The target, 4-oxalocrotonate tautomerase from Branchiibius: MPLIEVSVIQDVFTPQQKQEIIGRLTEAMVQVEGENMRPVTWCVVREVASGDWGIAGNPLSTADVKALAAGAGV

The starting design, a 92-residue minibinder: GLPAFTIRIETFDAKSDTDETIDEMYADAEKNGVIPPDSEYTLEEMKAAAKKWREENKEKGDGKPRVRDLAFPASSLNLDDIADAVKAAAAQ

Folding the sequences together gives this model.
Amino acid sequence: MPLIEVSVIQDVFTPQQKQEIIGRLTEAMVQVEGENMRPVTWCVVREVASGDWGIAGNPLSTADVKALAAGAGV
Amino acid sequence: GLPAFTIRIETFDAKSDTDETIDEMYADAEKNGVIPPDSEYTLEEMKAAAKKWREENKEKGDGKPRVRDLAFPASSLNLDDIADAVKAAAAQ
Repeated sequence: MPLIEVSVIQDVFTPQQKQEIIGRLTEAMVQVEGENMRPVTWCVVREVASGDWGIAGNPLSTADVKALAAGAGV
Repeated sequence: GLPAFTIRIETFDAKSDTDETIDEMYADAEKNGVIPPDSEYTLEEMKAAAKKWREENKEKGDGKPRVRDLAFPASSLNLDDIADAVKAAAAQ
């Protein structure tokens, strides 16, 4: 089965955004592979607890991610 | 910027999967009570869709599962851009 696994730090996306991700990524897969794939496409959103995502040995928190996103100026 | 989330895409390989492995996979899911939450599709419809996909793609497989990993910085929280990136990766 096609499997789309999304790993994201806790609370970076809202519950509504996570549901939108599932729908949007499933649709993207179906547009490429055809409608026969829709019933067999799985999309799982997996949250990693805030502070449990390490880069260079430094924990990255939800607050860190949100600060980085706000600093991007979009 | 630092990665803020990742997406892993795993797809079937049409050469390594068979109608029998598809039947076995869904039989195992039924036996273990692991049914997708989307009740719009019956087990038979799911099996038929997987077999149809395999028949349509059987010349494209190289005998191993395809895995693609995408990583996104915090600045890439736009869902349209994320969906476009997944679509491009799946089309490869």

The site combines a strand edge with a largely hydrophobic helical face. The binder's strand pairs with the backbone of target Leu3, Glu5 and Ser7, while its third helix lies along the target helix from Glu20 to Val32. Its other helices and loops reach target Met1, Pro39 and Trp42 on one flank, and Phe13, Val65 and Leu68 on the other.

All structures and outcomes here are computed, and none has been checked by experiment. Each variant is made from, and compared with, the best design so far, called the template.

Threonine 11 to glutamate with leucine 77 to methionine is predicted to be advantageous, and both enter the template. On the binder's strand, Glu11 rests against target Pro2, which threonine only grazes, although it brings a like charge near target Glu33. In a loop, the longer Met77 keeps target Phe13 and adds Val12. Either gain in packing could account for the result.

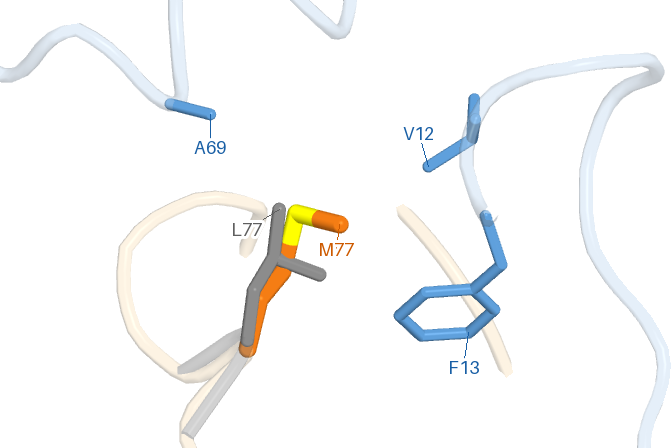
Leucine 77 to methionine, with the old side chain in gray, the new one in orange, and target Val12, Phe13 and Ala69 in blue. Only one of the repeated predictions is pictured each time, with dashes for its possible hydrogen bonds; some don't hold up in repeat predictions, and the text doesn't count them.

Alanine 4 to leucine with glutamate 30 to valine is predicted to be tolerated, leaving the template as it is. Leu4 extends the strand's contact from target Val65 to Leu68, while position 30, in the first helix, has no stable target partner in either form. The extra hydrophobic contact brings no evident benefit.

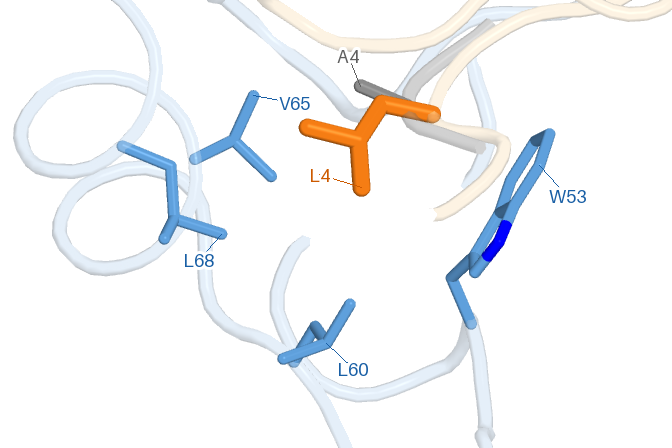
Alanine 4 to leucine, beside target Trp53, Leu60, Val65 and Leu68.

A variant carrying leucine 43 to phenylalanine and alanine 91 to arginine comes out neutral and is set aside. Arg91, at the end of the third helix, covers target Val32 better than alanine does, presumably with its aliphatic stem. Neither residue at binder position 43 holds a target contact here.

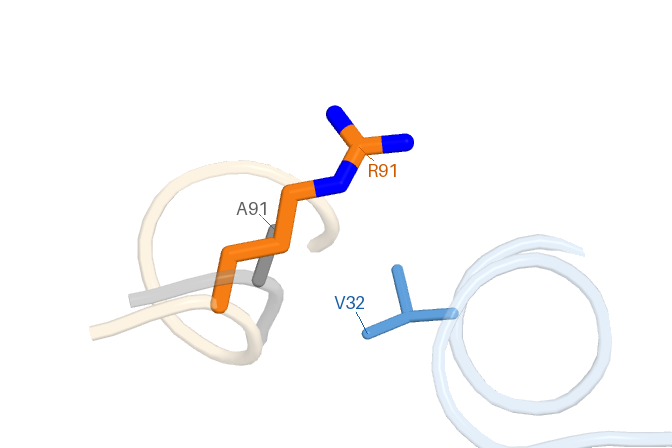
Alanine 91 to arginine, next to target Val32.

On its own, glutamate 10 to lysine is predicted to be tolerated but no better, so glutamate stays. Lysine removes a like-charge pairing with target Glu5 and leans on target Leu3. Both residues make the backbone hydrogen bond to Leu3, which suggests that strand pairing matters more here than charge.

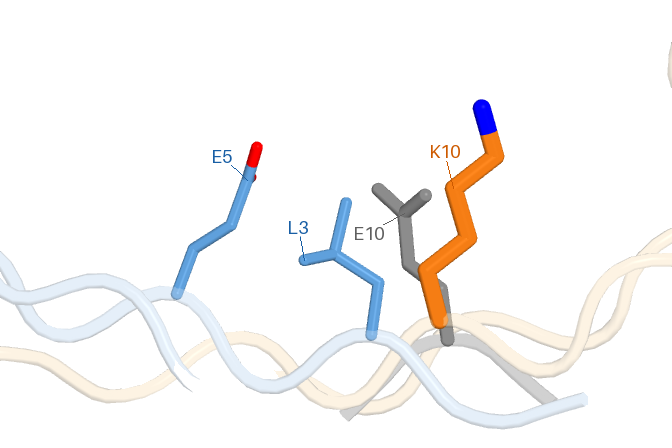
Glutamate 10 to lysine, with target Leu3 and Glu5.

Together, phenylalanine 12 to leucine, aspartate 80 to alanine and valine 86 to isoleucine are predicted to be damaging and are dropped. Binder position 12 keeps its backbone bond to target Met1. In the third helix, Ala80 cannot form aspartate's salt bridge with target Arg24, and position 86 shifts from target Leu25 to Ala28 and Met29. The lost bridge is a plausible cause, though the mutations are not tested separately.

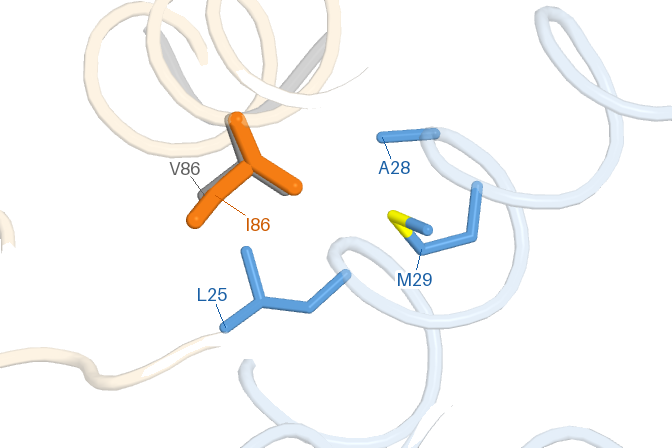
Valine 86 to isoleucine, near target Leu25, Ala28 and Met29.

Alanine 4 to valine with isoleucine 9 to glutamate is predicted to be severely damaging, and neither is kept. These strand positions still meet target Val65 and Met29, respectively, but a carboxylate now lies against the nonpolar methionine. Since position 4 has already accepted leucine, the cost of shielding that charge from water is the likelier explanation.

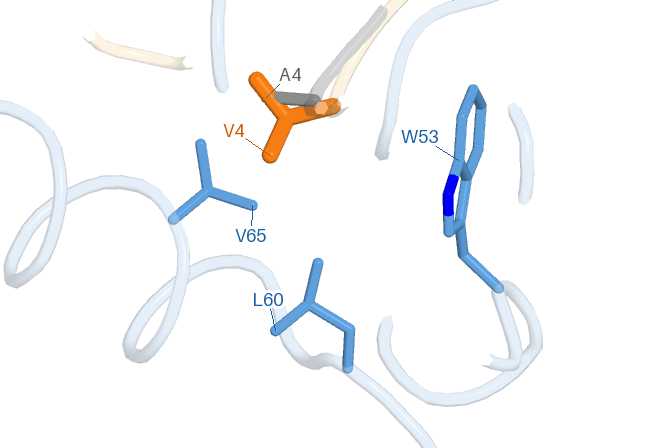
Alanine 4 to valine, with target Trp53, Leu60 and Val65.

Changing tyrosine 26 to methionine and isoleucine 82 to valine makes no appreciable predicted difference, and the template stands. In the first helix, Met26 trades a glancing contact with target Val40 for packing against Trp42. Binder position 82 stays hydrophobic and only brushes target Leu25 either way.

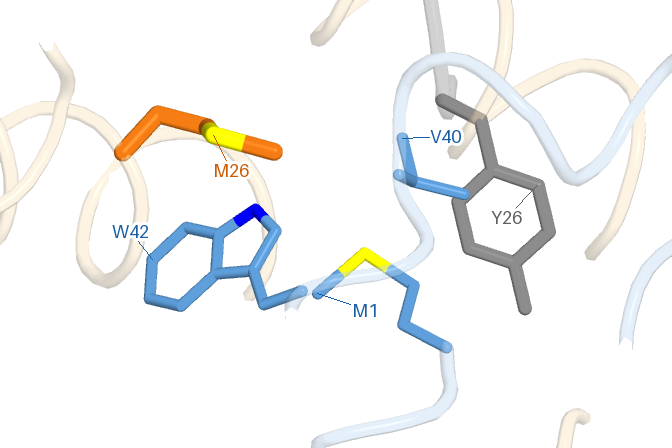
Tyrosine 26 to methionine, with the old binder overlaid on the new pose, near target Met1, Val40 and Trp42.

The single mutation isoleucine 7 to serine is predicted to be highly damaging and is discarded. Ile7 packs from the binder's strand onto target Val6, whereas with serine the binder cannot be placed reliably. A small polar side chain probably removes hydrophobic support that the paired strands need.

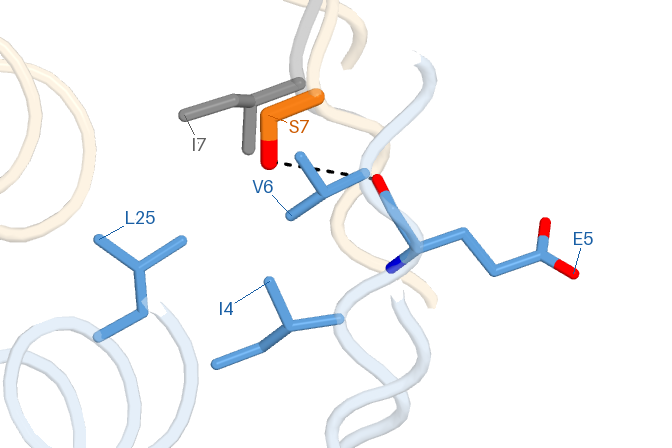
Isoleucine 7 to serine, among target Ile4, Glu5, Val6 and Leu25.

Lysine 51 to glutamate is predicted to be advantageous and joins the template. This second-helix position has no lasting contact with the target before or after the charge reversal. Elsewhere, binder Ile22 gains a contact with target Met1, so the effect may be indirect, but the contacts do not establish a cause.

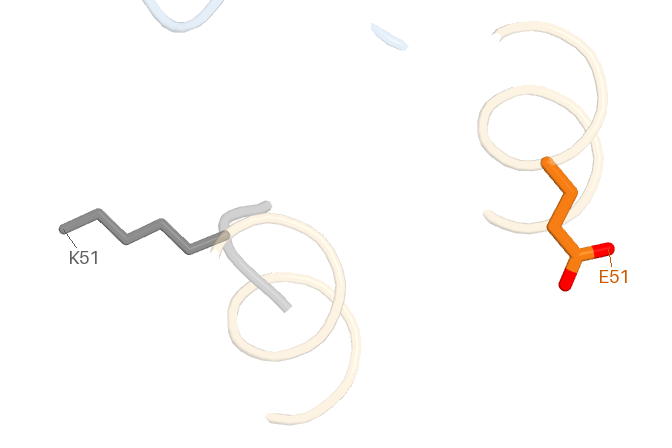
Lysine 51 to glutamate, with the old binder overlaid on the new pose and no target residue close enough to draw.

For isoleucine 9 to tyrosine, alanine 50 to methionine and alanine 91 to isoleucine, the predicted damage is large, and the template is retained. Tyr9 reaches target Ile4 as well as Met29, and Ile91 sits more fully on target Val32, but Met50 loses alanine's contact with target Met1. Binder Glu10 also loses its backbone bond to target Leu3, and Glu11 leaves target Pro2. The bulky ring may pry the strands apart, though the other mutations could contribute.

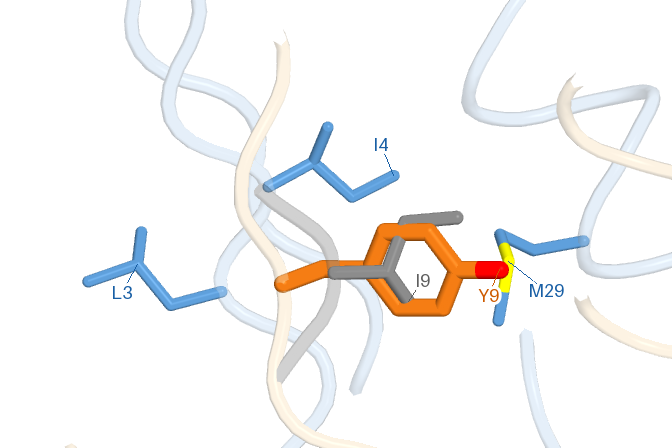
Isoleucine 9 to tyrosine, beside target Leu3, Ile4 and Met29.

Methionine 77 to phenylalanine is tolerated in the prediction, without a gain that would carry it forward. The ring keeps target Phe13 and exchanges Val12 for Gln17 and Ile21. This patch seems to accommodate hydrophobic side chains of different shapes.

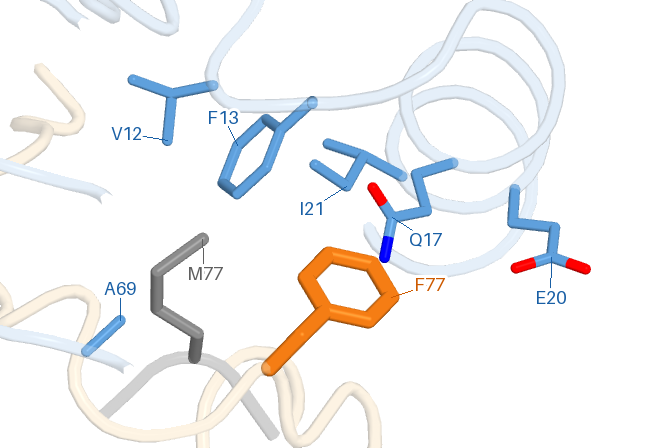
Methionine 77 to phenylalanine, with target Val12, Phe13, Gln17 and Ile21.

Pairing phenylalanine 5 to methionine with proline 36 to serine is predicted to be advantageous, and this variant becomes the template. On the strand, Met5 retains target Val8 and Phe13 and adds Val6, perhaps because a flexible chain fits where a rigid ring cannot. Binder position 36 has no steady target partner in either form, although removing proline could help by relaxing its loop.

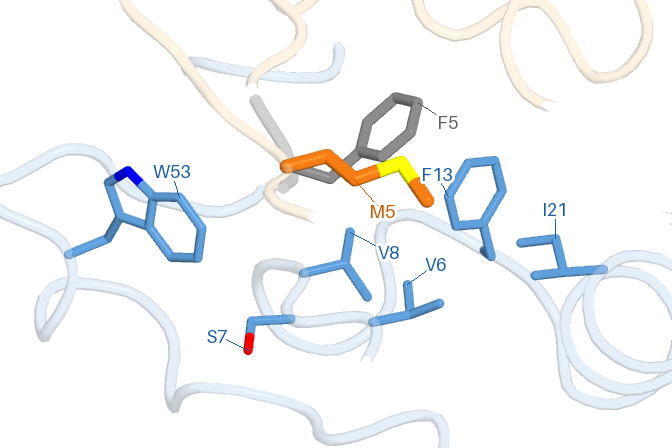
Phenylalanine 5 to methionine, among target Val6, Val8, Phe13 and Ile21.

Aspartate 28 to glutamate with isoleucine 35 to arginine leaves the prediction about level, and neither is adopted. This fits their placement in the binder's first helix and the following loop, where neither old nor new side chains consistently engage the target.

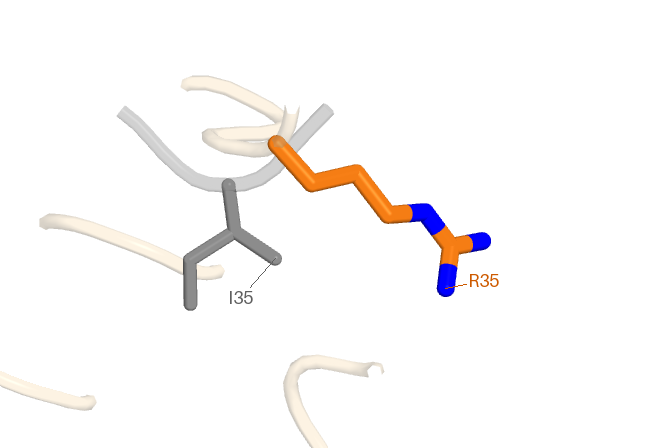
Isoleucine 35 to arginine, with no target residue near enough to be shown.

Combining isoleucine 9 to alanine, isoleucine 22 to valine and isoleucine 82 to phenylalanine is predicted to be very damaging, so all three isoleucines stay. In the template they meet target Met29, Met1 and, lightly, Leu25, respectively. The variant has no dependable modelled arrangement. Lost packing at position 9 would fit the other results there, but crowding by Phe82 or the shorter Val22 could also matter.

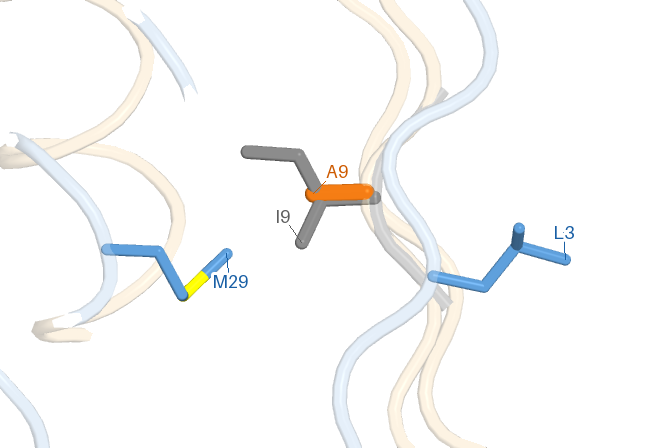
Isoleucine 9 to alanine, next to target Leu3 and Met29.

When glutamate 10 to lysine accompanies isoleucine 35 to arginine, the pair is predicted to be tolerated, and the template is unchanged. Lys10 again preserves the backbone bond to target Leu3 and relieves the like charge near Glu5, while Arg35 finds no partner. Binder Glu11 and Ala50 gain contacts with target Met1, to no net effect.

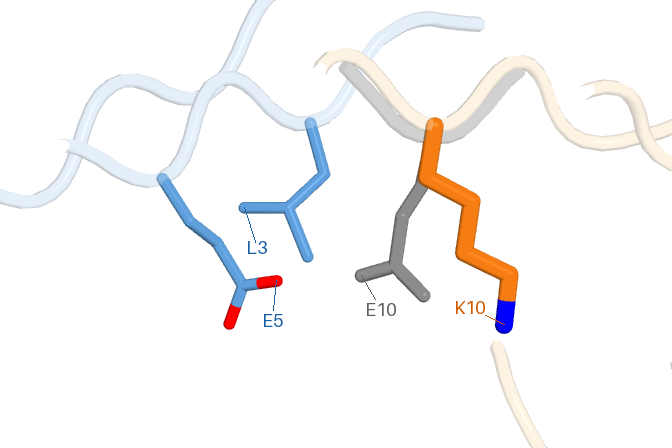
Glutamate 10 to lysine, alongside target Leu3 and Glu5.

Glutamate 40 to tryptophan, alanine 74 to phenylalanine and alanine 83 to valine are jointly predicted to be damaging and are not kept. In the loops, Trp40 lies more fully against target Arg38, and Phe74 adds target Ala69 to Val65 and Leu68. Val83 settles on target Arg24, where alanine only skims the helix. These contacts do not explain the loss, but they show that added bulk need not improve a design.

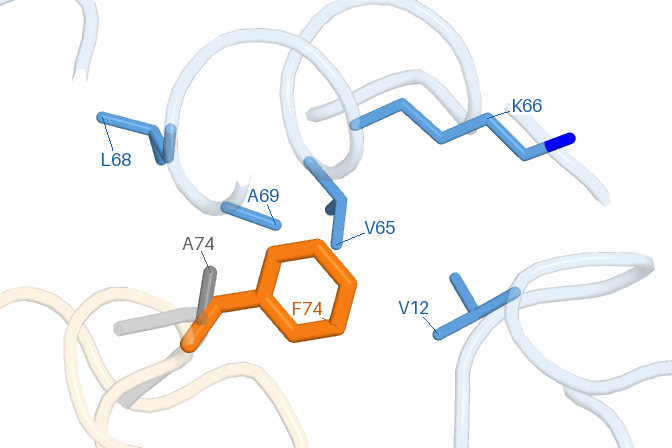
Alanine 74 to phenylalanine, near target Val65, Leu68 and Ala69.

The prediction for alanine 49 to serine with isoleucine 82 to arginine is damaging, and both are left out. Ser49 keeps target Pro39 and adds a hydrogen bond to the backbone of target Asn36. Arg82, like isoleucine, only grazes target Leu25. A charge beside this hydrophobic surface may outweigh the new bond, though neither mutation is isolated.

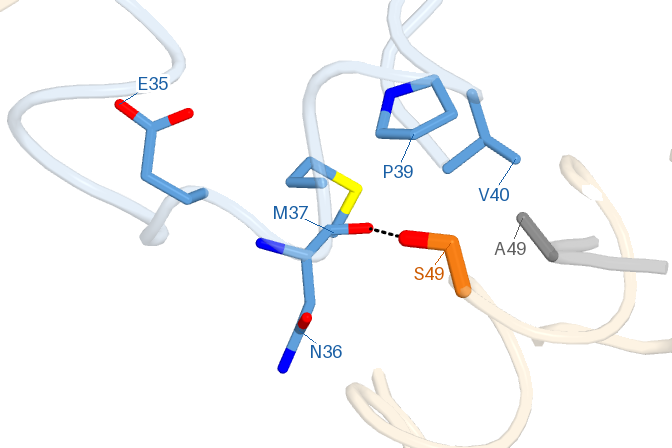
Alanine 49 to serine, with target Asn36, Met37 and Pro39.

A variant with aspartate 17 to leucine, isoleucine 35 to arginine and methionine 77 to leucine is predicted to be advantageous, and all three loop mutations are kept. Leu17 packs against target Met1, which aspartate does not engage. Arg35 now brushes target Ile22, and Leu77 keeps target Phe13 while giving up Val12. Elsewhere, binder Asp28 gains a salt bridge with target Arg46, despite nearing Glu5, and binder Pro37 meets target Gln19. Binder Phe12 and Ile22 stop packing against target Met1, and Tyr26 loses a hydrogen bond to target Trp42. The new hydrophobic contact and the salt bridge may both help, but no single mutation can be credited.

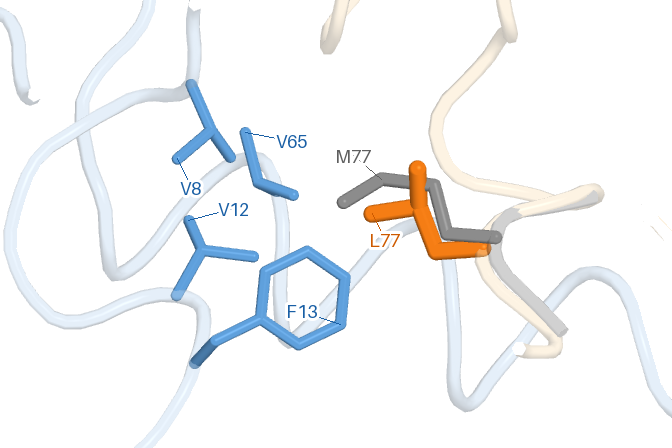
Methionine 77 to leucine, beside target Val8, Val12, Phe13 and Val65.

That variant is the best overall, with a confidently modelled interface and a large predicted advantage over the start. It carries Met5, Glu11, Leu17, Arg35, Ser36 and Glu51, with position 77 back at leucine.

The final design: GLPAMTIRIEEFDAKSLTDETIDEMYADAEKNGVRSPDSEYTLEEMKAAAEKWREENKEKGDGKPRVRDLAFPASSLNLDDIADAVKAAAAQ

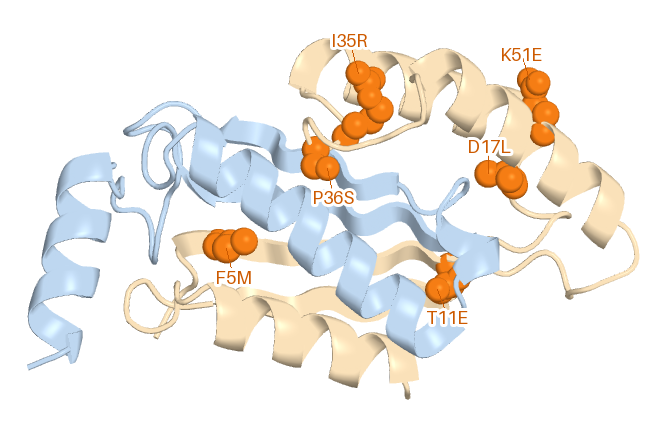
The final complex, with the target in pale blue, the binder in pale orange, and side chains that differ from the start as orange spheres.

The predictions favor a binder strand that pairs with the target backbone from Met1 to Ser7 and supports it with hydrophobic side chains. Binder Ile7 against target Val6 has the clearest evidence. Ile9 against target Met29 also appears important, although every replacement comes with other mutations. Methionine suits binder position 5, and position 10 accepts either charge while its backbone bond holds.

Around the strand, the favored design covers target Met1 and Trp42 with nonpolar residues such as Leu17, Met25 and Met46, and meets target Phe13 with leucine at position 77, where methionine and phenylalanine also fit. Binder Leu79, Val86 and Ala90 line the target helix, while Asp80 and Asp28 pair with target Arg24 and Arg46. The predictions argue against a small polar residue at binder position 7 and against charged, tiny or aromatic ones at 9. With less certainty, they also discourage arginine or phenylalanine at 82, removing the acid at 80, and enlarging several rim side chains at once.